Designing a minibinder for ribosomal protein bS16

How do you grip a surface that is both oily and highly charged? This site on small ribosomal subunit protein bS16, from Natranaerobius thermophilus, mixes tyrosines, prolines and leucines with many lysines and arginines. A binder has to cover the nonpolar parts while leaving the charged groups either a partner or access to water.

The target sequence: MAVRMRLKRMGAKKQPSYRIVVADVRAPRDGRFIEELGHYNPTTEPVTLEINEEKAKKWLQEGAKPSQKVRSLLTQAGVVEK

The starting minibinder, 74 residues long: PPPFGDPEDPESPELRLIDFFLRSDKFREAARAGRPDYREYRRLVREARSFERMGALSAEGADRFIRAFRRALQ

Predicted starting complex, target first:
Amino acid sequence: MAVRMRLKRMGAKKQPSYRIVVADVRAPRDGRFIEELGHYNPTTEPVTLEINEEKAKKWLQEGAKPSQKVRSLLTQAGVVEK
Amino acid sequence: PPPFGDPEDPESPELRLIDFFLRSDKFREAARAGRPDYREYRRLVREARSFERMGALSAEGADRFIRAFRRALQ
């Protein structure tokens, strides 16, 4: 089973907001996910970026590959380096 | 379905919107650290208005981003 870290849109049309989730690579992108890692709301000041570092690091160790956008958020939050 | 397509689809407008958000974050961080990129500022302002016209951001949302960019330059 291959799992990935993805963004899932939460907000209304003009109110973008996202969950950061772990999901099976075969699952529909709007579908079920295995676990929620955090939340990203770019429209707040300051920007809302909340990541459960313990969960994120656990799933990284288990081979869950973050999408490019999720990796950027993990770096921004200090969960991963580089 | 997401309003502008799948945020993980490289062909979707939603991906471009998220890219704008991440570039905004980097711009503001760099500007507050004393490294303002005025060309990027001009691009980000233009993009905020473009996303407003597309309906991806409200007028208030676009204004909030632009104010945050200007504040970071002070």

The binder meets the target mainly through helix 1, with further contacts from its N-terminal loop, helix 3 and the loop leading into that helix. Every structure and every change in binding here is computed, not measured. Each round makes one mutation in the binder and compares the result with the current lead, the best design so far.

1. Quick sanity check on F21R: gain, loss, or wash? Prediction: a large loss. In the starting design, F21 on helix 1 rests against the target's P16, Y18, Y40 and P42. The arginine variant cannot be placed reliably on the target, so its contacts are unknown. A flexible, charged side chain is probably a poor match for this patch of rings. The starting design remains the current lead.

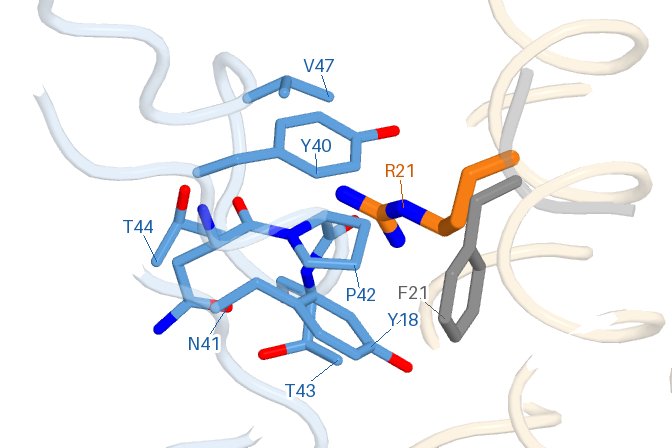
F21R laid onto the earlier design's pose, with the old side chain in gray, the new one in orange and target residues, including Y18, Y40 and P42, in blue. Only one of the repeated predictions is pictured each time, with dashes for its possible hydrogen bonds; a bond that most other predictions lack is treated as absent in the text.

2. Is F21M expected to make the binder stickier toward the target? Prediction: no, likely far less sticky. Methionine keeps the position nonpolar, yet this variant also has no trustworthy bound structure. Greasiness alone seems insufficient, perhaps because a flexible chain cannot offer the target's prolines and tyrosines the flat face that phenylalanine does. F21 stays.

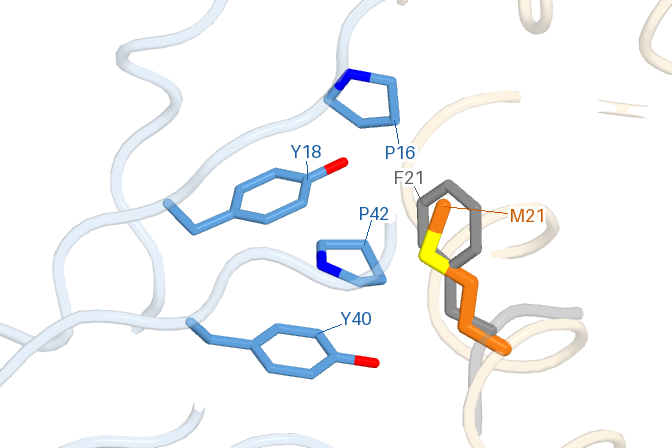
F21M beside the target's P16, Y18, Y40 and P42.

3. What does P3E do to the modelled strength of the complex? Prediction: nothing notable. P3, in the binder's N-terminal loop, lies against the target's R9 and K13. Glutamate keeps only the K13 contact, and the binder's F4 loses its own contact with that lysine. An acid might look attractive among these basic residues, but no salt bridge forms. The mutation is dropped.

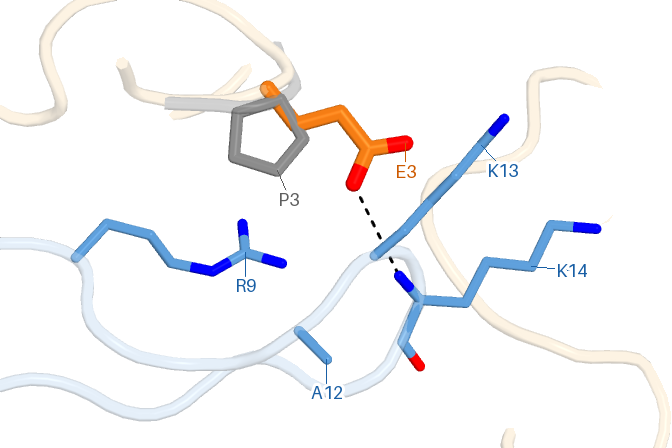
P3E near the target's R9, A12, K13 and K14.

4. Is G61V tolerated without loss of predicted affinity? Prediction: yes, and affinity even improves greatly. G61, in helix 3, has no lasting contact with the target, whereas valine reaches the target's T43. Hydrogen bonds also appear between the backbones of binder S58 and target K14, and from binder R64 to the backbone of target T43. Valine plausibly fills a gap and settles this stretch against the target's loops. G61V joins the current lead.

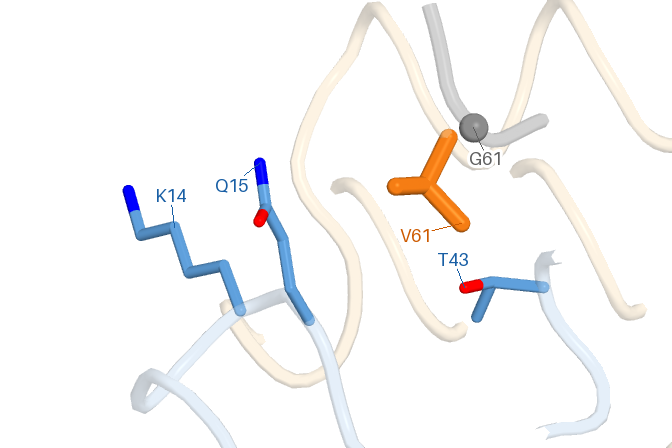
G61V with the target's K14, Q15 and T43.

5. Does F65I impair predicted binding to the target? Prediction: no, it improves binding. F65, also in helix 3, touches the target's T43 in the current lead, while isoleucine makes no consistent contact. The contacts alone do not explain the gain, though a smaller side chain may ease crowding beside this target loop. F65I is carried forward alongside G61V.

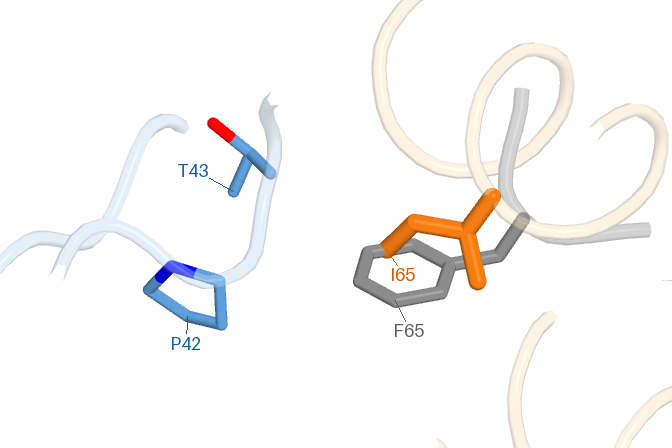
F65I next to the target's P42 and T43.

6. Quick check on K26L: gain, loss, or wash? Prediction: a wash. K26, on helix 1, sits near the target's K82, another positive charge. Leucine removes that pairing but finds nothing to hold. Any repulsion between the flexible lysines is probably too mild to matter, and K26 stays.

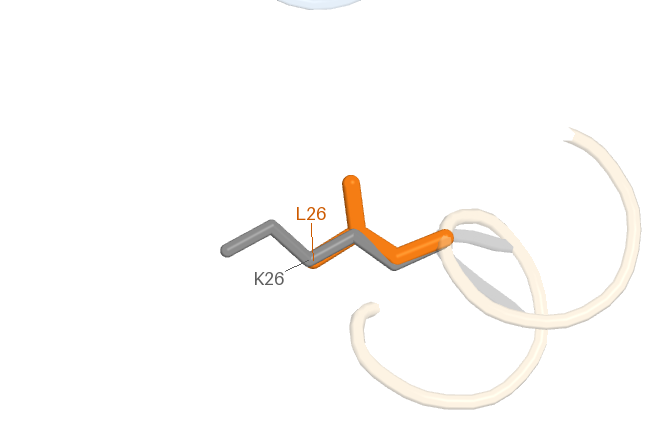
K26L, with no target residue close enough to be drawn.

7. Is F21I expected to make the binder stickier? Prediction: no, likely much less sticky. Isoleucine still meets the target's P16, Y40 and P42 but misses Y18, and the binder's D25 stops resting against the target's V47 and Q76. A shorter, branched side chain apparently cannot span the patch as the ring does. The current lead is unchanged.

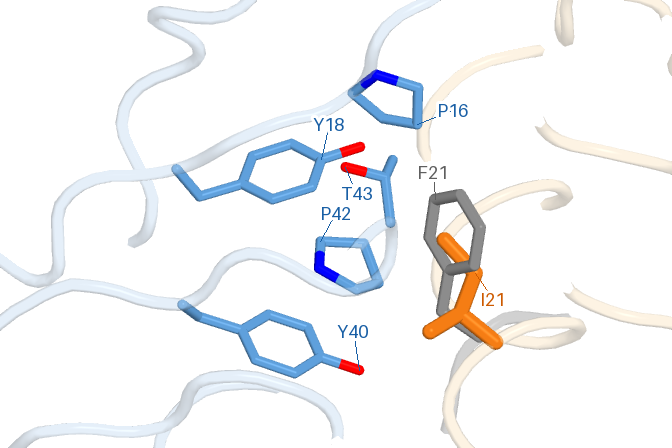
F21I among the target's P16, Y18, Y40 and P42.

8. What does F21V do to the computed strength of the complex? Prediction: weakens it severely. No dependable bound arrangement emerges, so there are no new contacts to inspect. Valine is smaller still than isoleucine and presumably leaves much of the target's proline and tyrosine patch uncovered. The mutation is set aside.

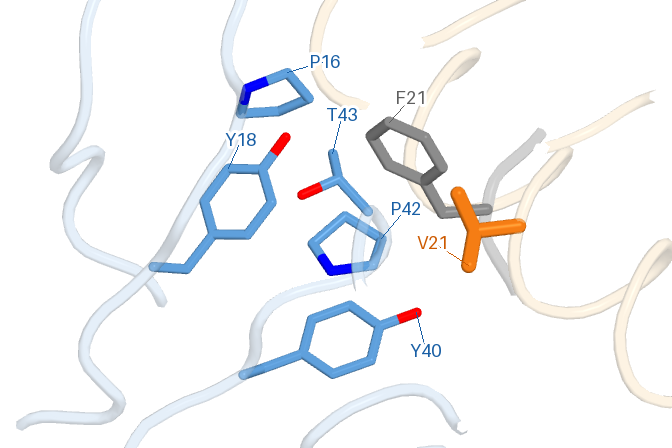
F21V with the target's P16, Y18, Y40 and P42.

9. Is R64K tolerated without loss of predicted affinity? Prediction: yes, with affinity essentially unchanged. R64, in helix 3, donates a hydrogen bond to the backbone of the target's T43, which lysine only grazes. That bond therefore seems dispensable, at least when a long, positive side chain remains. With nothing gained, the current lead keeps arginine.

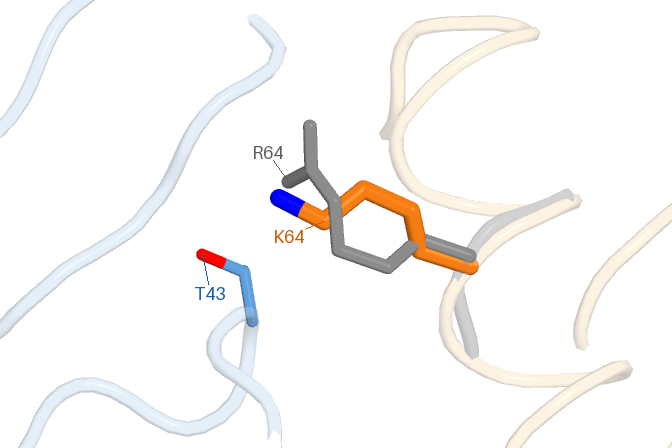
R64K beside the target's T43.

10. Does R64Y impair modelled binding to the target? Prediction: yes, binding is impaired. In place of arginine's bond to target T43, tyrosine lies along the target's T43, T44 and E45 and hydrogen bonds to the backbone of T44 and E45. The binder's V61 also reaches target Q15. These added contacts do not account for the loss; the position may prefer a flexible positive charge, which arginine and lysine share. R64 stays.

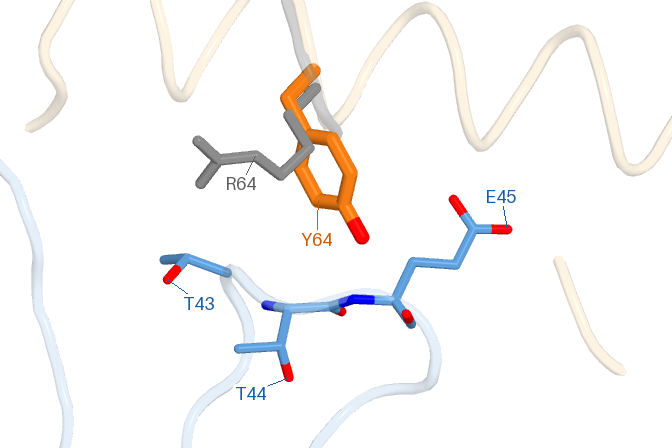
R64Y alongside the target's T43, T44 and E45.

11. Quick sanity check on F4Y: gain, loss, or wash? Prediction: a wash. In the current lead, F4 in the N-terminal loop touches the target's R9, A12 and K13. Tyrosine retains only R9, and the salt bridge from binder D6 to target R29 disappears. Shedding these contacts at no clear cost suggests that they contribute little. The mutation is not kept.

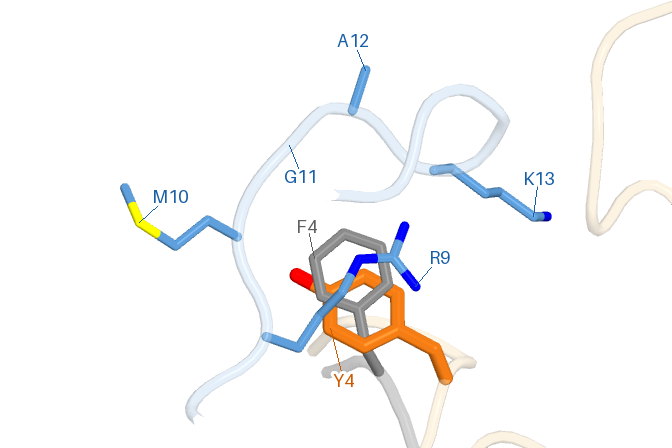
F4Y near the target's stretch from R9 to K13.

12. Is D25N expected to make the binder stickier toward the target? Prediction: no, likely less sticky. D25, on helix 1, hydrogen bonds to the target's Y40 and Q76 and also touches its V47. Asparagine keeps just the bond to Q76. The binder's F21 loses contact with target Y18 and Y40, and binder D6 loses its salt bridge to target R29. The charged carboxylate is probably the better acceptor for the tyrosine hydroxyl and may help seat F21, one turn away. D25 stays.

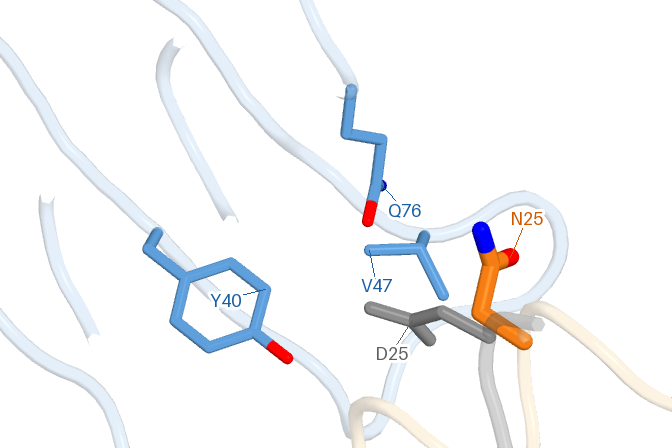
D25N with the target's Y40, V47 and Q76.

13. What does L22R do to the predicted strength of the complex? Prediction: weakens it. L22, on helix 1, nestles against the target's Y40, K69 and L73. Arginine instead meets target Q68 and K69, giving up the tyrosine and leucine. Target K69 loses its contact with binder L15 and its salt bridge with binder D19, while binder D25 parts from target V47. Trading nonpolar packing for a positive charge beside a lysine is the likely cost. Leucine is retained.

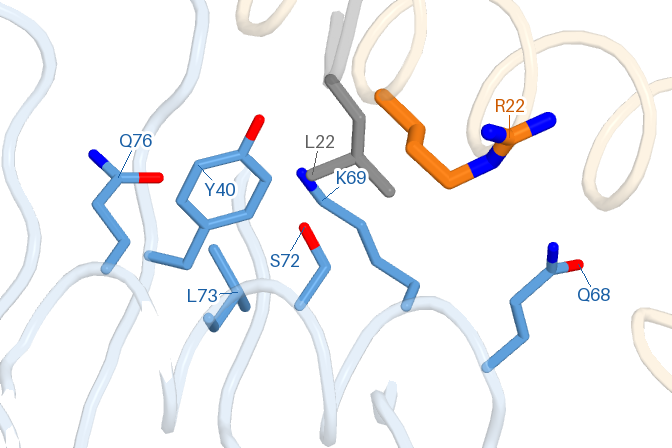
L22R among the target's Y40, Q68, K69 and L73.

14. Is I65W tolerated without loss of computed affinity? Prediction: no, a great deal of affinity is lost. Where isoleucine has no regular partner, tryptophan reaches from helix 3 to the target's P42, and binder D25 loses touch with target V47. Isoleucine beats both phenylalanine and tryptophan here, which suggests that large rings crowd this target loop. The current lead keeps I65.

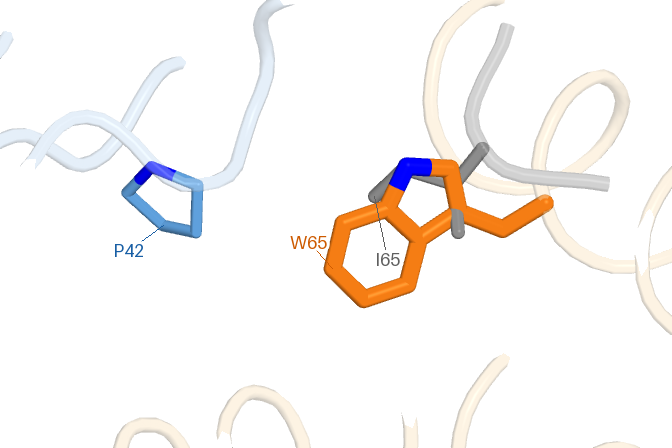
I65W next to the target's P42.

15. Does F4V impair predicted binding? Prediction: no, binding is left about intact. Valine gives up the ring's contacts with the target's R9, A12 and K13 and makes no stable ones of its own. Together with F4Y, this implies that the binder does not depend on this loop side chain. The current lead is unchanged.

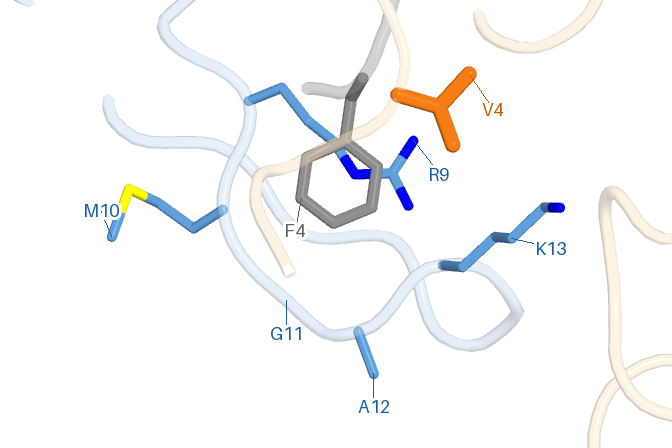
F4V beside the target's R9, A12 and K13.

16. Quick check on F21Y: gain, loss, or wash? Prediction: a large loss. Tyrosine adds only a hydroxyl, yet the ring loses the target's Y18 and Y40, keeping P16 and P42. Binder D25 also slips off target V47. The patch may have no room for the hydroxyl, or no partner to replace the water it would shed. F21 stays.

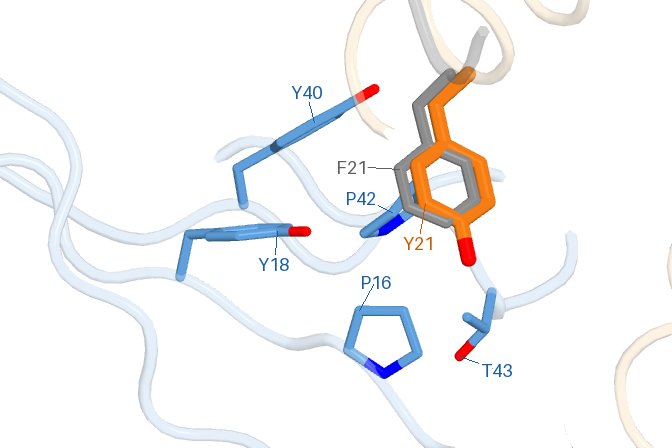
F21Y with the target's P16, Y18, Y40 and P42.

17. Is L15G expected to make the binder stickier? Prediction: yes, likely stickier. L15, on helix 1, leans on the target's K69, which glycine scarcely brushes. Binder L22 gains a contact with target S72, while binder D25 loses target V47 and binder R28 loses its salt bridge to target E45. The contacts give no clear reason for the gain, and glycine usually destabilizes helices, but removing the side chain may let the helix settle differently. L15G joins the current lead.

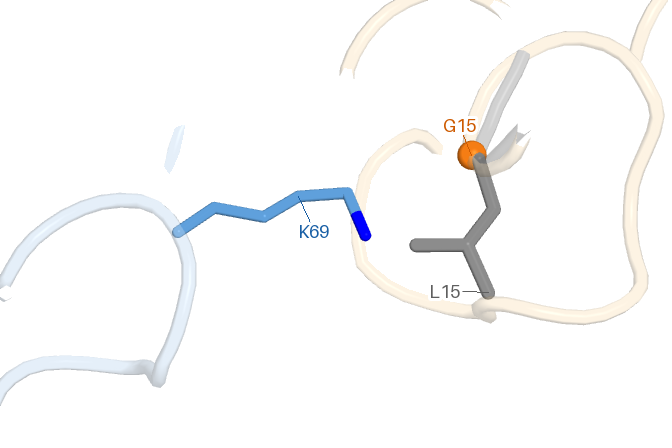
L15G beside the target's K69.

18. What does A68K do to the modelled strength of the complex? Prediction: nothing notable. A68, in helix 3, only skims the target's E45. Lysine lies against that glutamate and hydrogen bonds to the backbone of the target's P42 and T44. The cost of pinning down a flexible, well-hydrated side chain may cancel the benefit. The mutation is not carried forward.

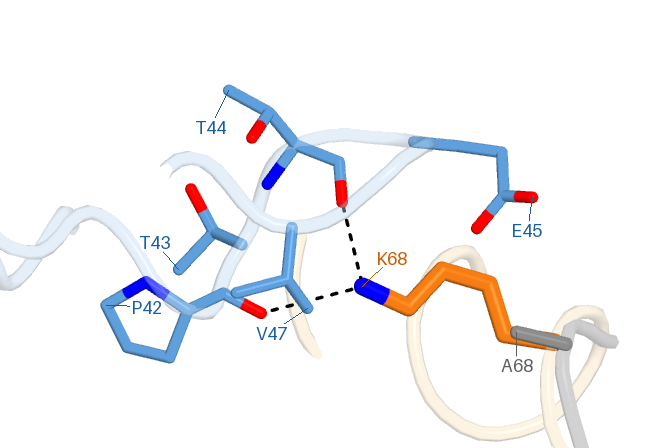
A68K near the target's P42, T44 and E45.

The best design overall is L15G/G61V/F65I, which is predicted to bind far better than the start and has a confidently modelled interface.

Its sequence: PPPFGDPEDPESPEGRLIDFFLRSDKFREAARAGRPDYREYRRLVREARSFERMGALSAEVADRIIRAFRRALQ

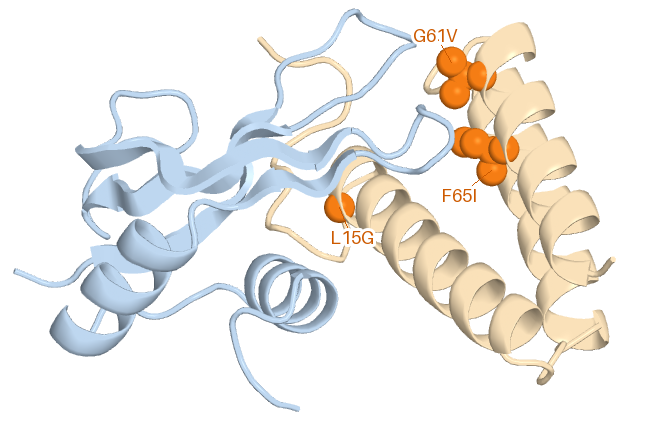
The whole final complex, with the target in pale blue, the binder in pale orange and the side chains that differ from the start as orange spheres.

So what does this target want from a binder? The predictions favor an interface built around phenylalanine at binder position 21, set against the target's P16, Y18, Y40 and P42. Arginine, methionine, isoleucine, valine and even tyrosine all do far worse. Nearby on the binder, they favor leucine over arginine at 22, covering target Y40 and L73, and aspartate over asparagine at 25, hydrogen bonding to target Y40 and Q76.

Around that core, the final model has the binder's L17, I18 and L57 supplying nonpolar contacts, and its E8 hydrogen bonding to target S67 and the backbone of target L7. The binder's E14, D19 and R32 form salt bridges with the target's R9, K69 and E45, respectively. None of these positions is varied here, so their individual worth is untested.

On helix 3, the predictions favor valine over glycine at 61, against target T43, with arginine or lysine at 64 and a compact isoleucine at 65. On helix 1, glycine does better than leucine at 15. The mutations tried at binder positions 3, 4, 26 and 68 make little difference. The changes to avoid are replacing F21, putting a positive charge at 22, neutralizing 25 and placing bulky rings at 64 or 65, even when those rings touch more of the target.